Mutating a minibinder against ferredoxin III

The target is ferredoxin III from Pseudomonadota, possibly a single domain of the protein: MADFTITLPSGRAWTPKFAESINEEKCIGCGRCFKVCGRDVLQLVGLNDEGERIAVGDDEDDDEYEKKVMTIANPENCVGCEACMKICPKKCYTHSAAQAA

The starting binder: SKKRENLLLAGYIFKIVLENLDDDGNVDFDELQSSLEENGLSSIASSFIEKLKDVAEKYDDDEDKKEHIIAAAHKVAAEIIEESEQ

Computed backbone of the complex, before any changes:
């Protein structure tokens, strides 16, 4: 099994580390990672007291969800910059290399 | 694809910025210049750094300066790589 790499202009190989998972227990739903990731990778969702995911909307009924958490909706859009981890106040992200075909 | 490779290169440039950015949003631009040159990116280094200095000056007193630098670096890197595609 070989990791996906690219050749940089210097001639060196770089192995990008892509966002793999977010620790929902640590996440506080602040949205900072969403602001810095301009590539449509992440989506904020609500969790109710039963652990079910619900849409975050403009409705203000507090019994629809207990907390908000960030999720990885479109992992294929990630470019491996790791900005989301850098800005995350709770260090919720795990990054990993993709597999070469 | 060439588009994906360009986007990944922009991501790498962004990682270099993150390595030279402290928690207060301050960037060591001399070190950033050297790092870009060491990575084969001399052709875009001066232009990229000029744009980041403008952002840093604009948000110098802003409590969210770090977030602004990070967002600007991501956008600027993508733009410069696209321009160099010719």
């Amino acid at each position: 099994m070989a990791d996906f790499t690219i050749t940089l202009p210097s001639g060196r190989a770089w192995t990008p580390k892509f966002a793999e998972s977010i620790n929902e227990e640590k996440c506080i739903g602040c949205g900072r990672c969403f602001k810095v990731c301009g590539r449509d990778v992440l989506q904020l969702v609500g969790l109710n007291d039963e652990g079910e995911r619900i849409a975050v909307g403009d409705d203000e009924d507090d019994d629809e969800y207990e907390k908000k958490v960030m999720t990885i909706a479109n992992p294929e859009n990630c470019v491996g910059c790791e900005a989301c981890m850098k800005i995350c106040p709770k260090k919720c992200y795990t990054h990993s290399a993709a597999q070469a075909a | 694809s060439k588009k994906r490779e360009n986007l990944l290169l922009a991501g790498y440039i962004f990682k270099i910025v993150l390595e030279n950015l402290d928690d207060d949003g301050n960037v060591d631009f001399d070190e950033l210049q050297s790092s870009l040159e060491e990575n084969g990116l001399s052709s875009i280094a001066s232009s990229f750094i000029e744009k980041l200095k403008d952002v840093a000056e604009k948000y110098d007193d802003d409590e969210d300066k770090k977030e602004h630098i990070i967002a600007a670096a991501h956008k600027v890197a993508a733009e410069i790589i696209e321009e160099s595609e010719q």

All structures and effects on binding described here are computed, and none has been tested by experiment.

Round 1 made F14Y/L18M in the binder's first helix, where F14 lay against target C81 and A83, and L18 against target A83 and K86. Predicted binding was essentially unchanged, so the starting design stayed. Tyrosine kept the phenylalanine's contacts and methionine retained K86, suggesting some latitude at both positions.

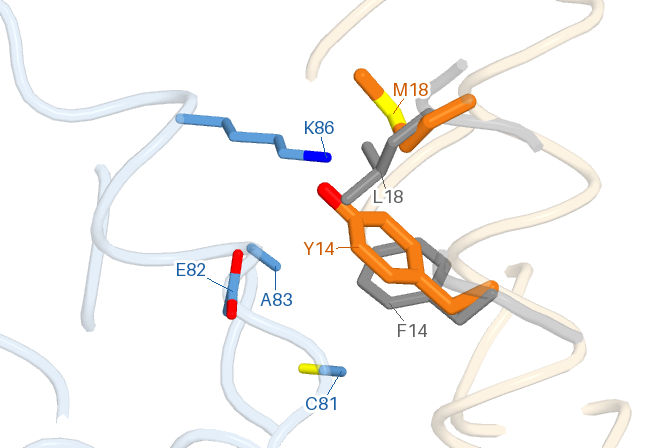
F14Y/L18M beside target C81, A83 and K86, with old side chains gray, new ones orange and target residues blue. Only one of the repeated predictions is pictured each time, with dashes for its possible hydrogen bonds; the text follows the consensus of the predictions, so the two can differ.

Round 2 tried Y12A/E38A/E67D. Binder Y12 covered target L8 and W14, E38 grazed target S10, and E67 formed a salt bridge with target R32. The prediction hardly moved, and the mutations were dropped. Alanine 12 still reached W14 and aspartate preserved the bridge, while binder K15 lost its own bridge to target E82.

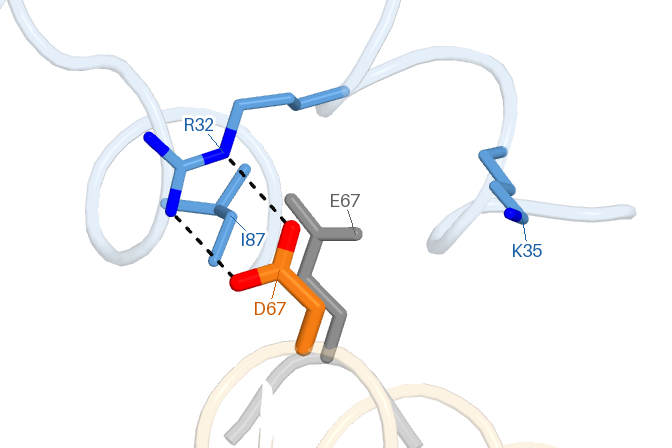
E67D with target R32, K35 and I87.

In round 3, R4M/L18Y/E67A replaced an arginine that brushed target F18, the leucine on target A83 and K86, and the glutamate paired with target R32. Again no real change in binding was predicted, and nothing was kept. Tyrosine stayed on K86, and the salt bridge vanished, so it was apparently dispensable in this combination.

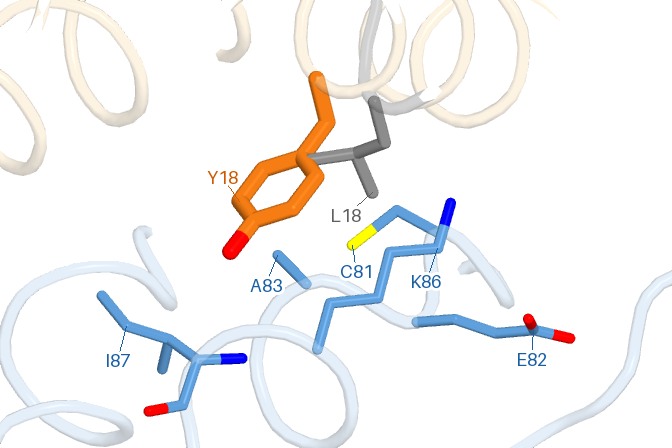
L18Y with target A83 and K86.

Round 4 brought L7A/A72D. Binder L7 rested on target R39, while A72 had no stable partner. The pair was predicted to strengthen binding and became the best design so far. Alanine only skimmed target R39 and V79, and D72 stayed off the interface, but binder H74 now hydrogen-bonded to the backbone of target C37. A smaller residue 7 may have let the helices settle, though neither mutation was tested alone.

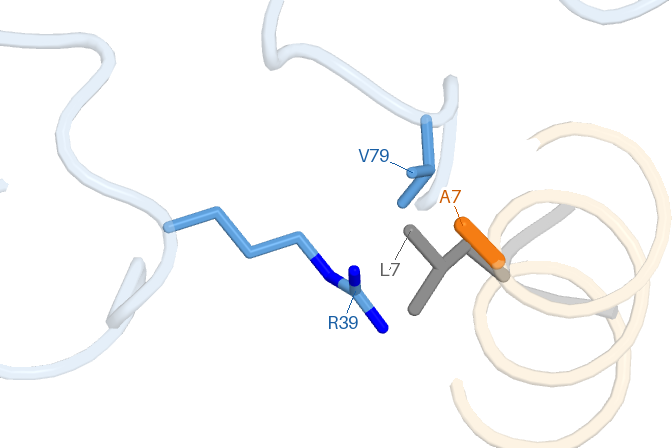
L7A with target R39 and V79.

Round 5 combined A7L/G11E/L18Q/L41A. Binder A7 and G11 sat lightly by target V79, L18 met target A83 and K86, and L41 lay on target P9. Predicted binding weakened sharply, and the set was rejected. No reliable bound arrangement emerged, leaving no contacts to interpret. A glutamate crowded into the glycine's space is one possible cause.

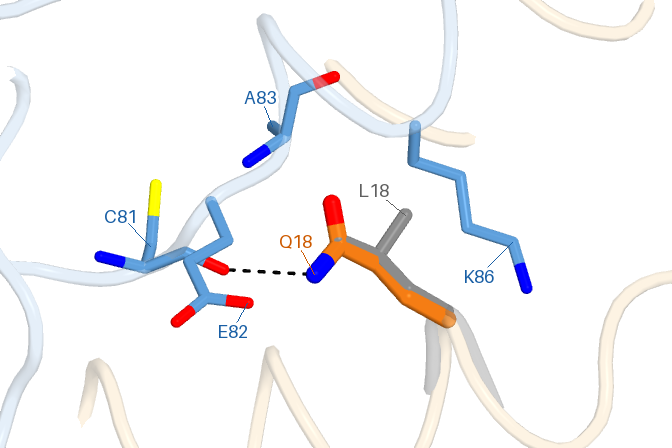
L18Q with target A83 and K86.

Round 6 tested E67R/I70L in the binder's fourth helix. E67 by now bridged target R32 and K35, and I70 touched target V36. With predicted binding about level, the round 4 design stood. Leucine kept V36, and arginine lay along R32, K35 and V36, where its packing perhaps offset the like charge.

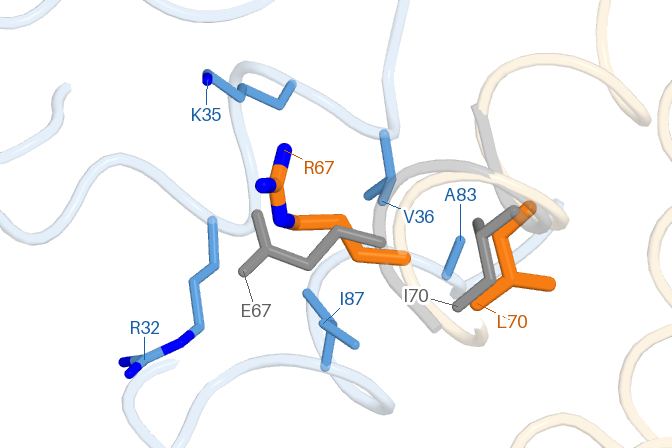
E67R/I70L with target R32, K35 and V36.

For round 7, E38R/L41M/K66D changed binder residues that grazed target S10 and R12, rested on P9 and leaned on I87, respectively. These made little difference to predicted binding and were left behind. Methionine held P9 and aspartate bridged to target R32, a gain possibly cancelled by the loss of binder K15's salt bridge.

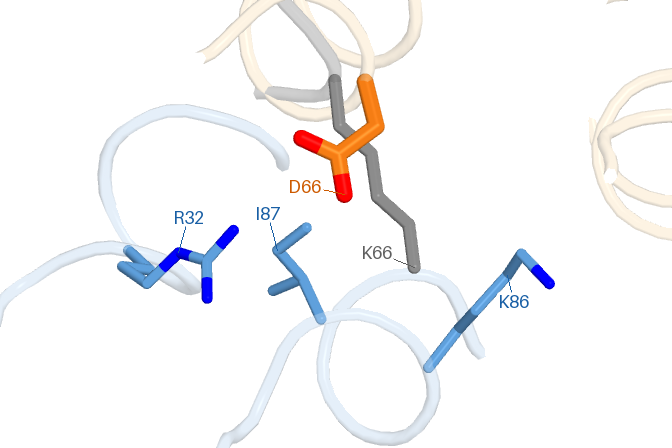
K66D with target R32, K86 and I87.

Round 8 introduced L8I/L18M/L41K/K66I. Binder L8 nestled among target F4, I6, F18 and V79; the others contacted target A83 and K86, P9, and I87. The combination was predicted to weaken binding and was discarded. Isoleucine 8 reached target W14 but lost F18 and V79, and lysine scarcely met P9. The new branching may fit the hydrophobic pocket poorly, although the lysine could share the blame.

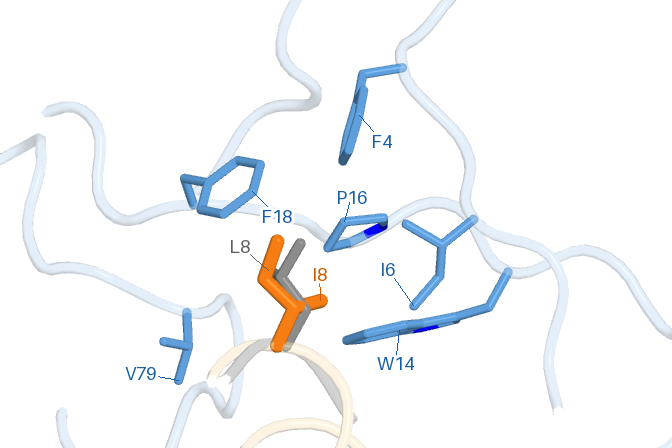
L8I with target F4, I6, F18 and V79.

Round 9 made R4Y/Y12H/G40P/E67F. Binder R4 now hydrogen-bonded to the backbone of target E76 and C78, Y12 covered target L8 and W14, G40 skirted target P9, and E67 held its bridges. A large drop in predicted binding ruled the set out. Histidine and phenylalanine still packed, but the R4 bonds and E67 bridges disappeared. Proline took binder L41's place on P9, perhaps by distorting the loop.

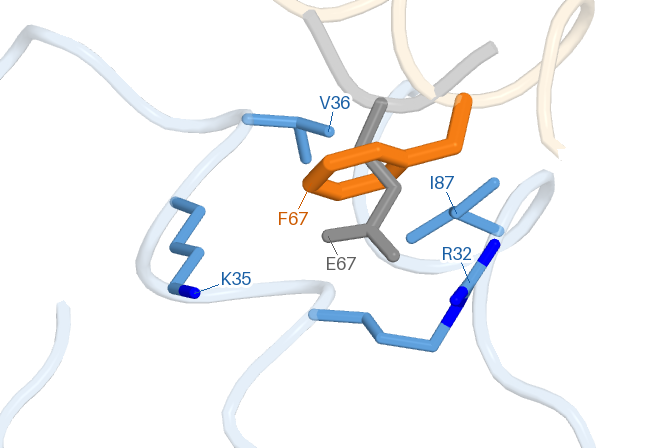
E67F with target R32, K35, V36 and I87.

In round 10, L8E/H74L altered the pocket leucine and a histidine that hydrogen-bonded to target R39 and the backbone of V36 and C37. Binding was predicted to weaken, so neither was retained. Glutamate lost target F18 and put a charge among nonpolar groups, while leucine could not make the histidine's bonds. Either could explain the decline.

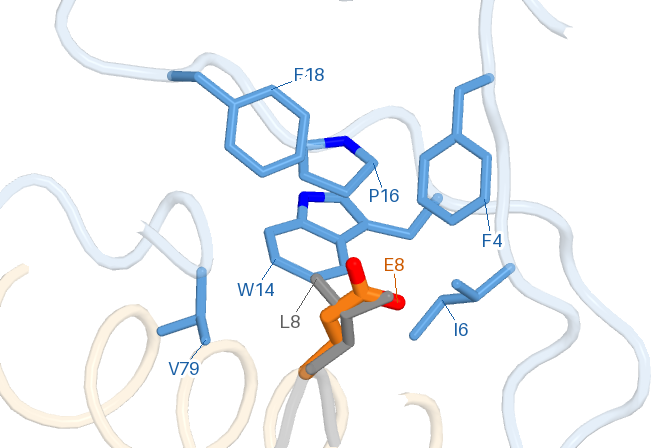
L8E with target F4, I6, F18 and V79.

Round 11 tried R4A/L21K/L41A, replacing the arginine bonded to target E76 and C78, a leucine just touching target K86, and the leucine on target P9. This too weakened predicted binding and was set aside. Both alanines lost contact, and binder L9 slipped off P9 as well, suggesting that the trimmed side chains had helped seat the first helix.

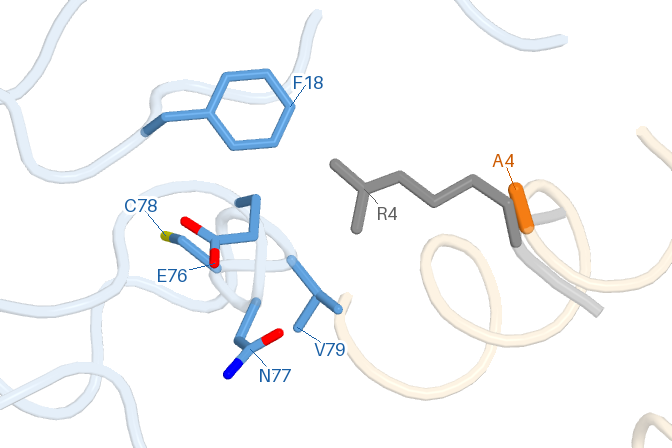
R4A with target E76 and C78.

Round 12 applied L41M/I70F to the binder residues on target P9 and V36. The predicted effect was negligible, and the best design so far stayed. Phenylalanine spread onto target A83, K86 and I87, but binder H74 lost its bonds to the target backbone, so added packing may have been traded for polar contacts.

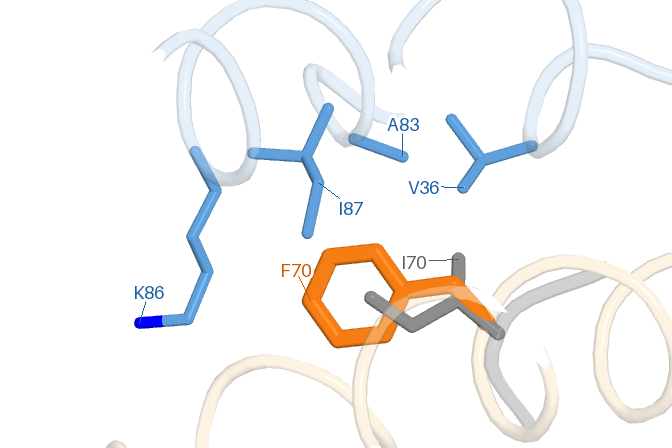
I70F with target V36, A83, K86 and I87.

Round 13 made L8A/Y12F/K15S. Binder L8 filled its pocket, Y12 covered target L8 and W14, and K15 lay along target W14 and C81 while bridging to E82. Weaker binding was predicted, and the set was dropped. Phenylalanine preserved the ring contacts, but alanine reached only target I6 and serine barely met C81, making the shortened side chains the likelier cause.

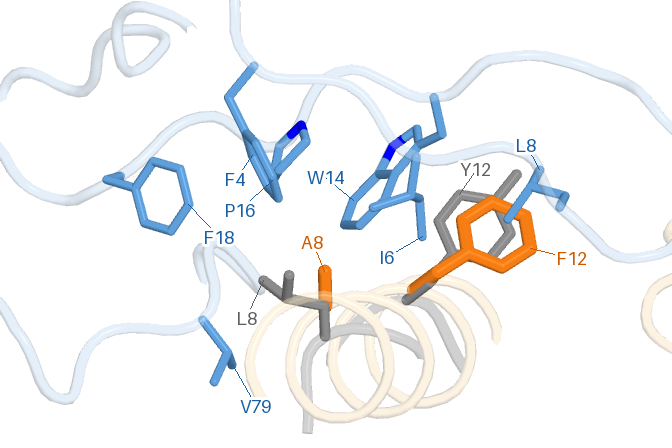
L8A/Y12F with target F4, I6, L8 and W14.

Round 14 changed the same leucine and lysine, plus an alanine at the edge of target R39, with L8N/K15L/A78L. Predicted binding fell steeply, and these were also rejected. Asparagine retained only target I6, leucine 15 made glancing contacts, and binder H74 lost its bonds to target C37 and R39. A small polar residue probably suits the pocket badly.

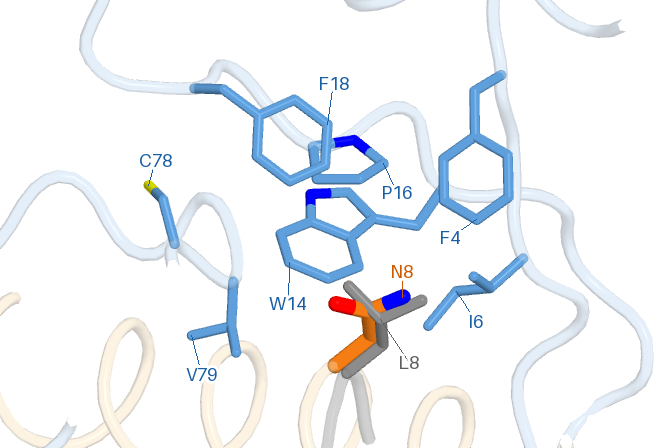
L8N with target F4, I6, F18 and V79.

Round 15 combined A7P/K15E/L41I, at binder positions facing target R39 and V79, W14 and E82, and P9, respectively. The mutations were predicted to weaken binding greatly and were not kept. Glutamate hydrogen-bonded to W14 but sat near the like-charged E82, and isoleucine left P9. Proline may also have disrupted the first helix.

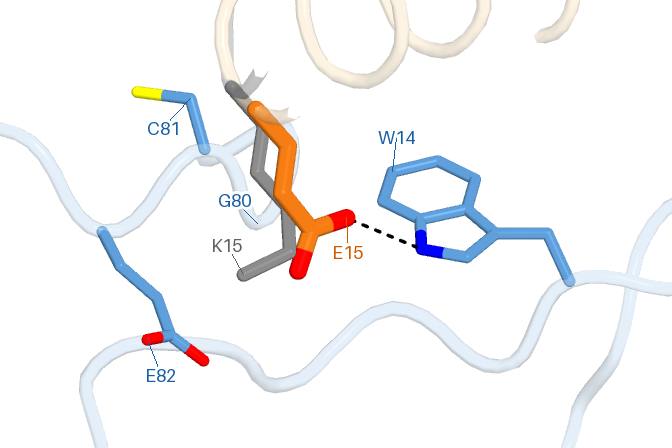
K15E with target W14 and E82.

In round 16 came L18N/L21M/S84Q. Binder L18 met target A83 and K86, L21 brushed K86, and S84 had no steady contact. Predicted binding stayed much the same, leaving the round 4 design in place. Asparagine bonded to the backbone of target C81 and methionine packed against K86, suggesting that this edge accepts polar and nonpolar residues alike.

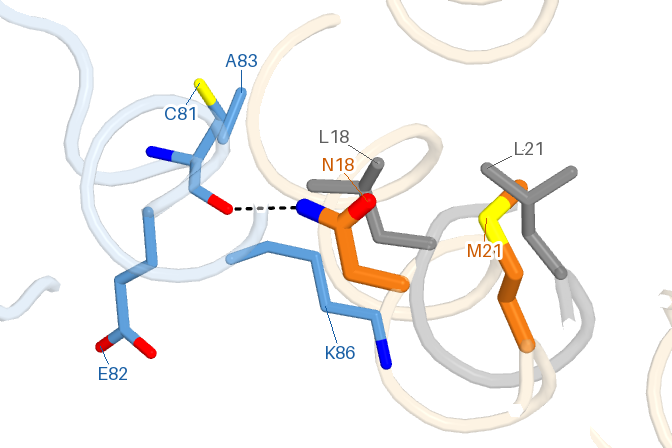
L18N/L21M with target C81, A83 and K86.

Round 17 tested Y12F/H68N/H74Q/A78E. Binder Y12 covered target L8 and W14, H68 lay on target K35, H74 bonded to target V36, C37 and R39, and A78 grazed R39. Together they were predicted to strengthen binding, giving a new best design so far. Phenylalanine kept its packing, asparagine hydrogen-bonded to K35, glutamine bonded to the backbone of target G38, and glutamate bridged to R39. Better polar partners for this basic patch plausibly helped, even as binder K15 lost its salt bridge.

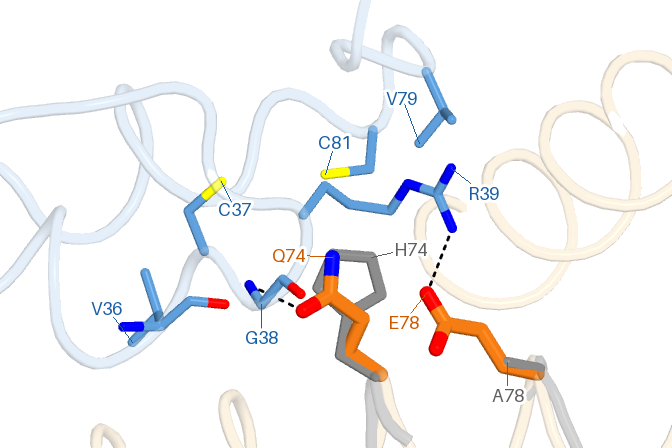
H74Q/A78E with target V36, C37, G38 and R39.

Round 18 added E5Y/L21I/K66L. Binder E5 had no stable contact, L21 brushed target K86, and K66 leaned on target I87. Predicted binding strengthened, and all were carried forward. Tyrosine packed on target I6 and bonded to the backbone of T7, I21 made a backbone hydrogen bond with K86, and leucine kept I87. The wider interface and the removal of a positive charge near K86 may both have contributed.

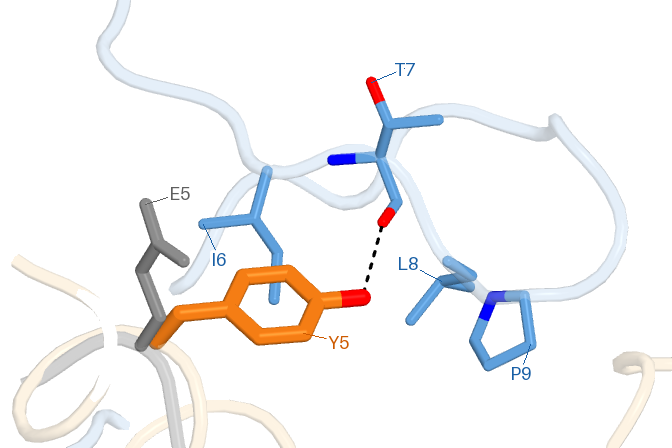
E5Y with target I6 and T7.

Round 19 made F14M/I16T/E38D. Binder F14 lay on target C81 and A83, I16 was off the interface, and E38 skimmed target S10 and R12. The set was predicted to strengthen binding and was adopted. Methionine only grazed target R39 and C81, and the other two gained no contacts. Binder R4 regained a bond to target E76 lost in the previous round, but the contacts do not clearly explain the improvement.

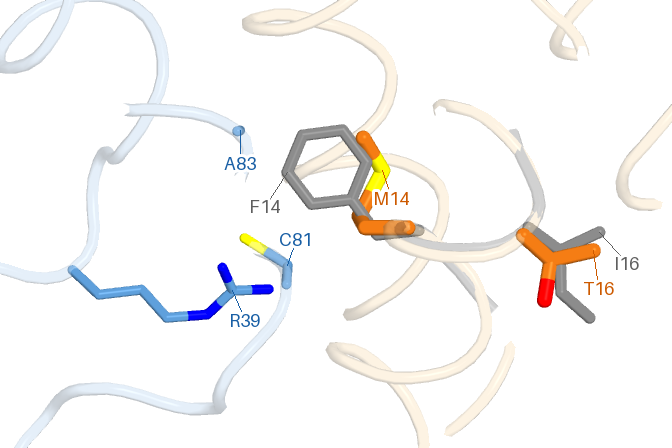
F14M/I16T with target R39, C81 and A83.

The best design overall carried the mutations of rounds 4, 17, 18 and 19, and was predicted to bind far more strongly than the start, with a confidently modelled interface: SKKRYNALLAGFIMKTVLENIDDDGNVDFDELQSSLEDNGLSSIASSFIEKLKDVAEKYDDDEDKLENIIADAQKVAEEIIEESEQ

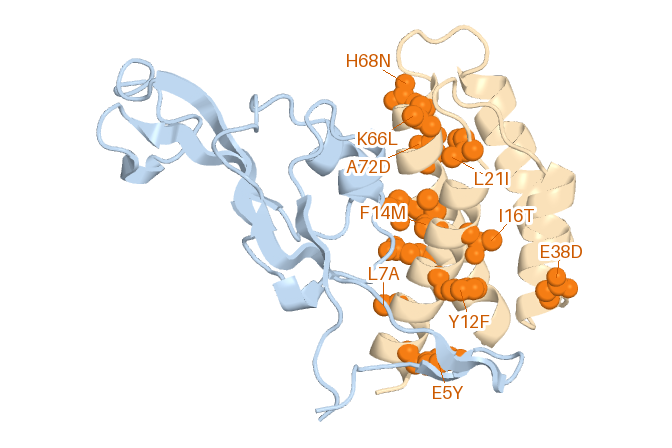
The final complex, with the target pale blue, the binder pale orange and side chains that differ from the start as orange spheres.

On this target, the predictions favor a hydrophobic center with polar contacts around it, though the mutations came in groups and individual credit is uncertain. The center is binder L8, in the pocket of target F4, I6, F18 and V79. Around it, they favor aromatic residues at binder 5 and 12 against target I6, L8 and W14, leucine or methionine at 41 on target P9, lysine at 15 along W14, and arginine at 4 bonding to the target backbone.

On the fourth helix, they favor aliphatic residues at binder 66 and 70 against target I87 and V36, hydrogen-bonding side chains at 68 and 74, and glutamate at 78 facing target R39. Binder E67 pairs with target R32 and K35 but tolerated several replacements, as did L18. The changes to avoid are those seen only in designs predicted to bind more weakly: any replacement of L8 or K15, alanine, lysine or isoleucine at 41, leucine at 74, glutamate at 11, and proline at 7 or 40.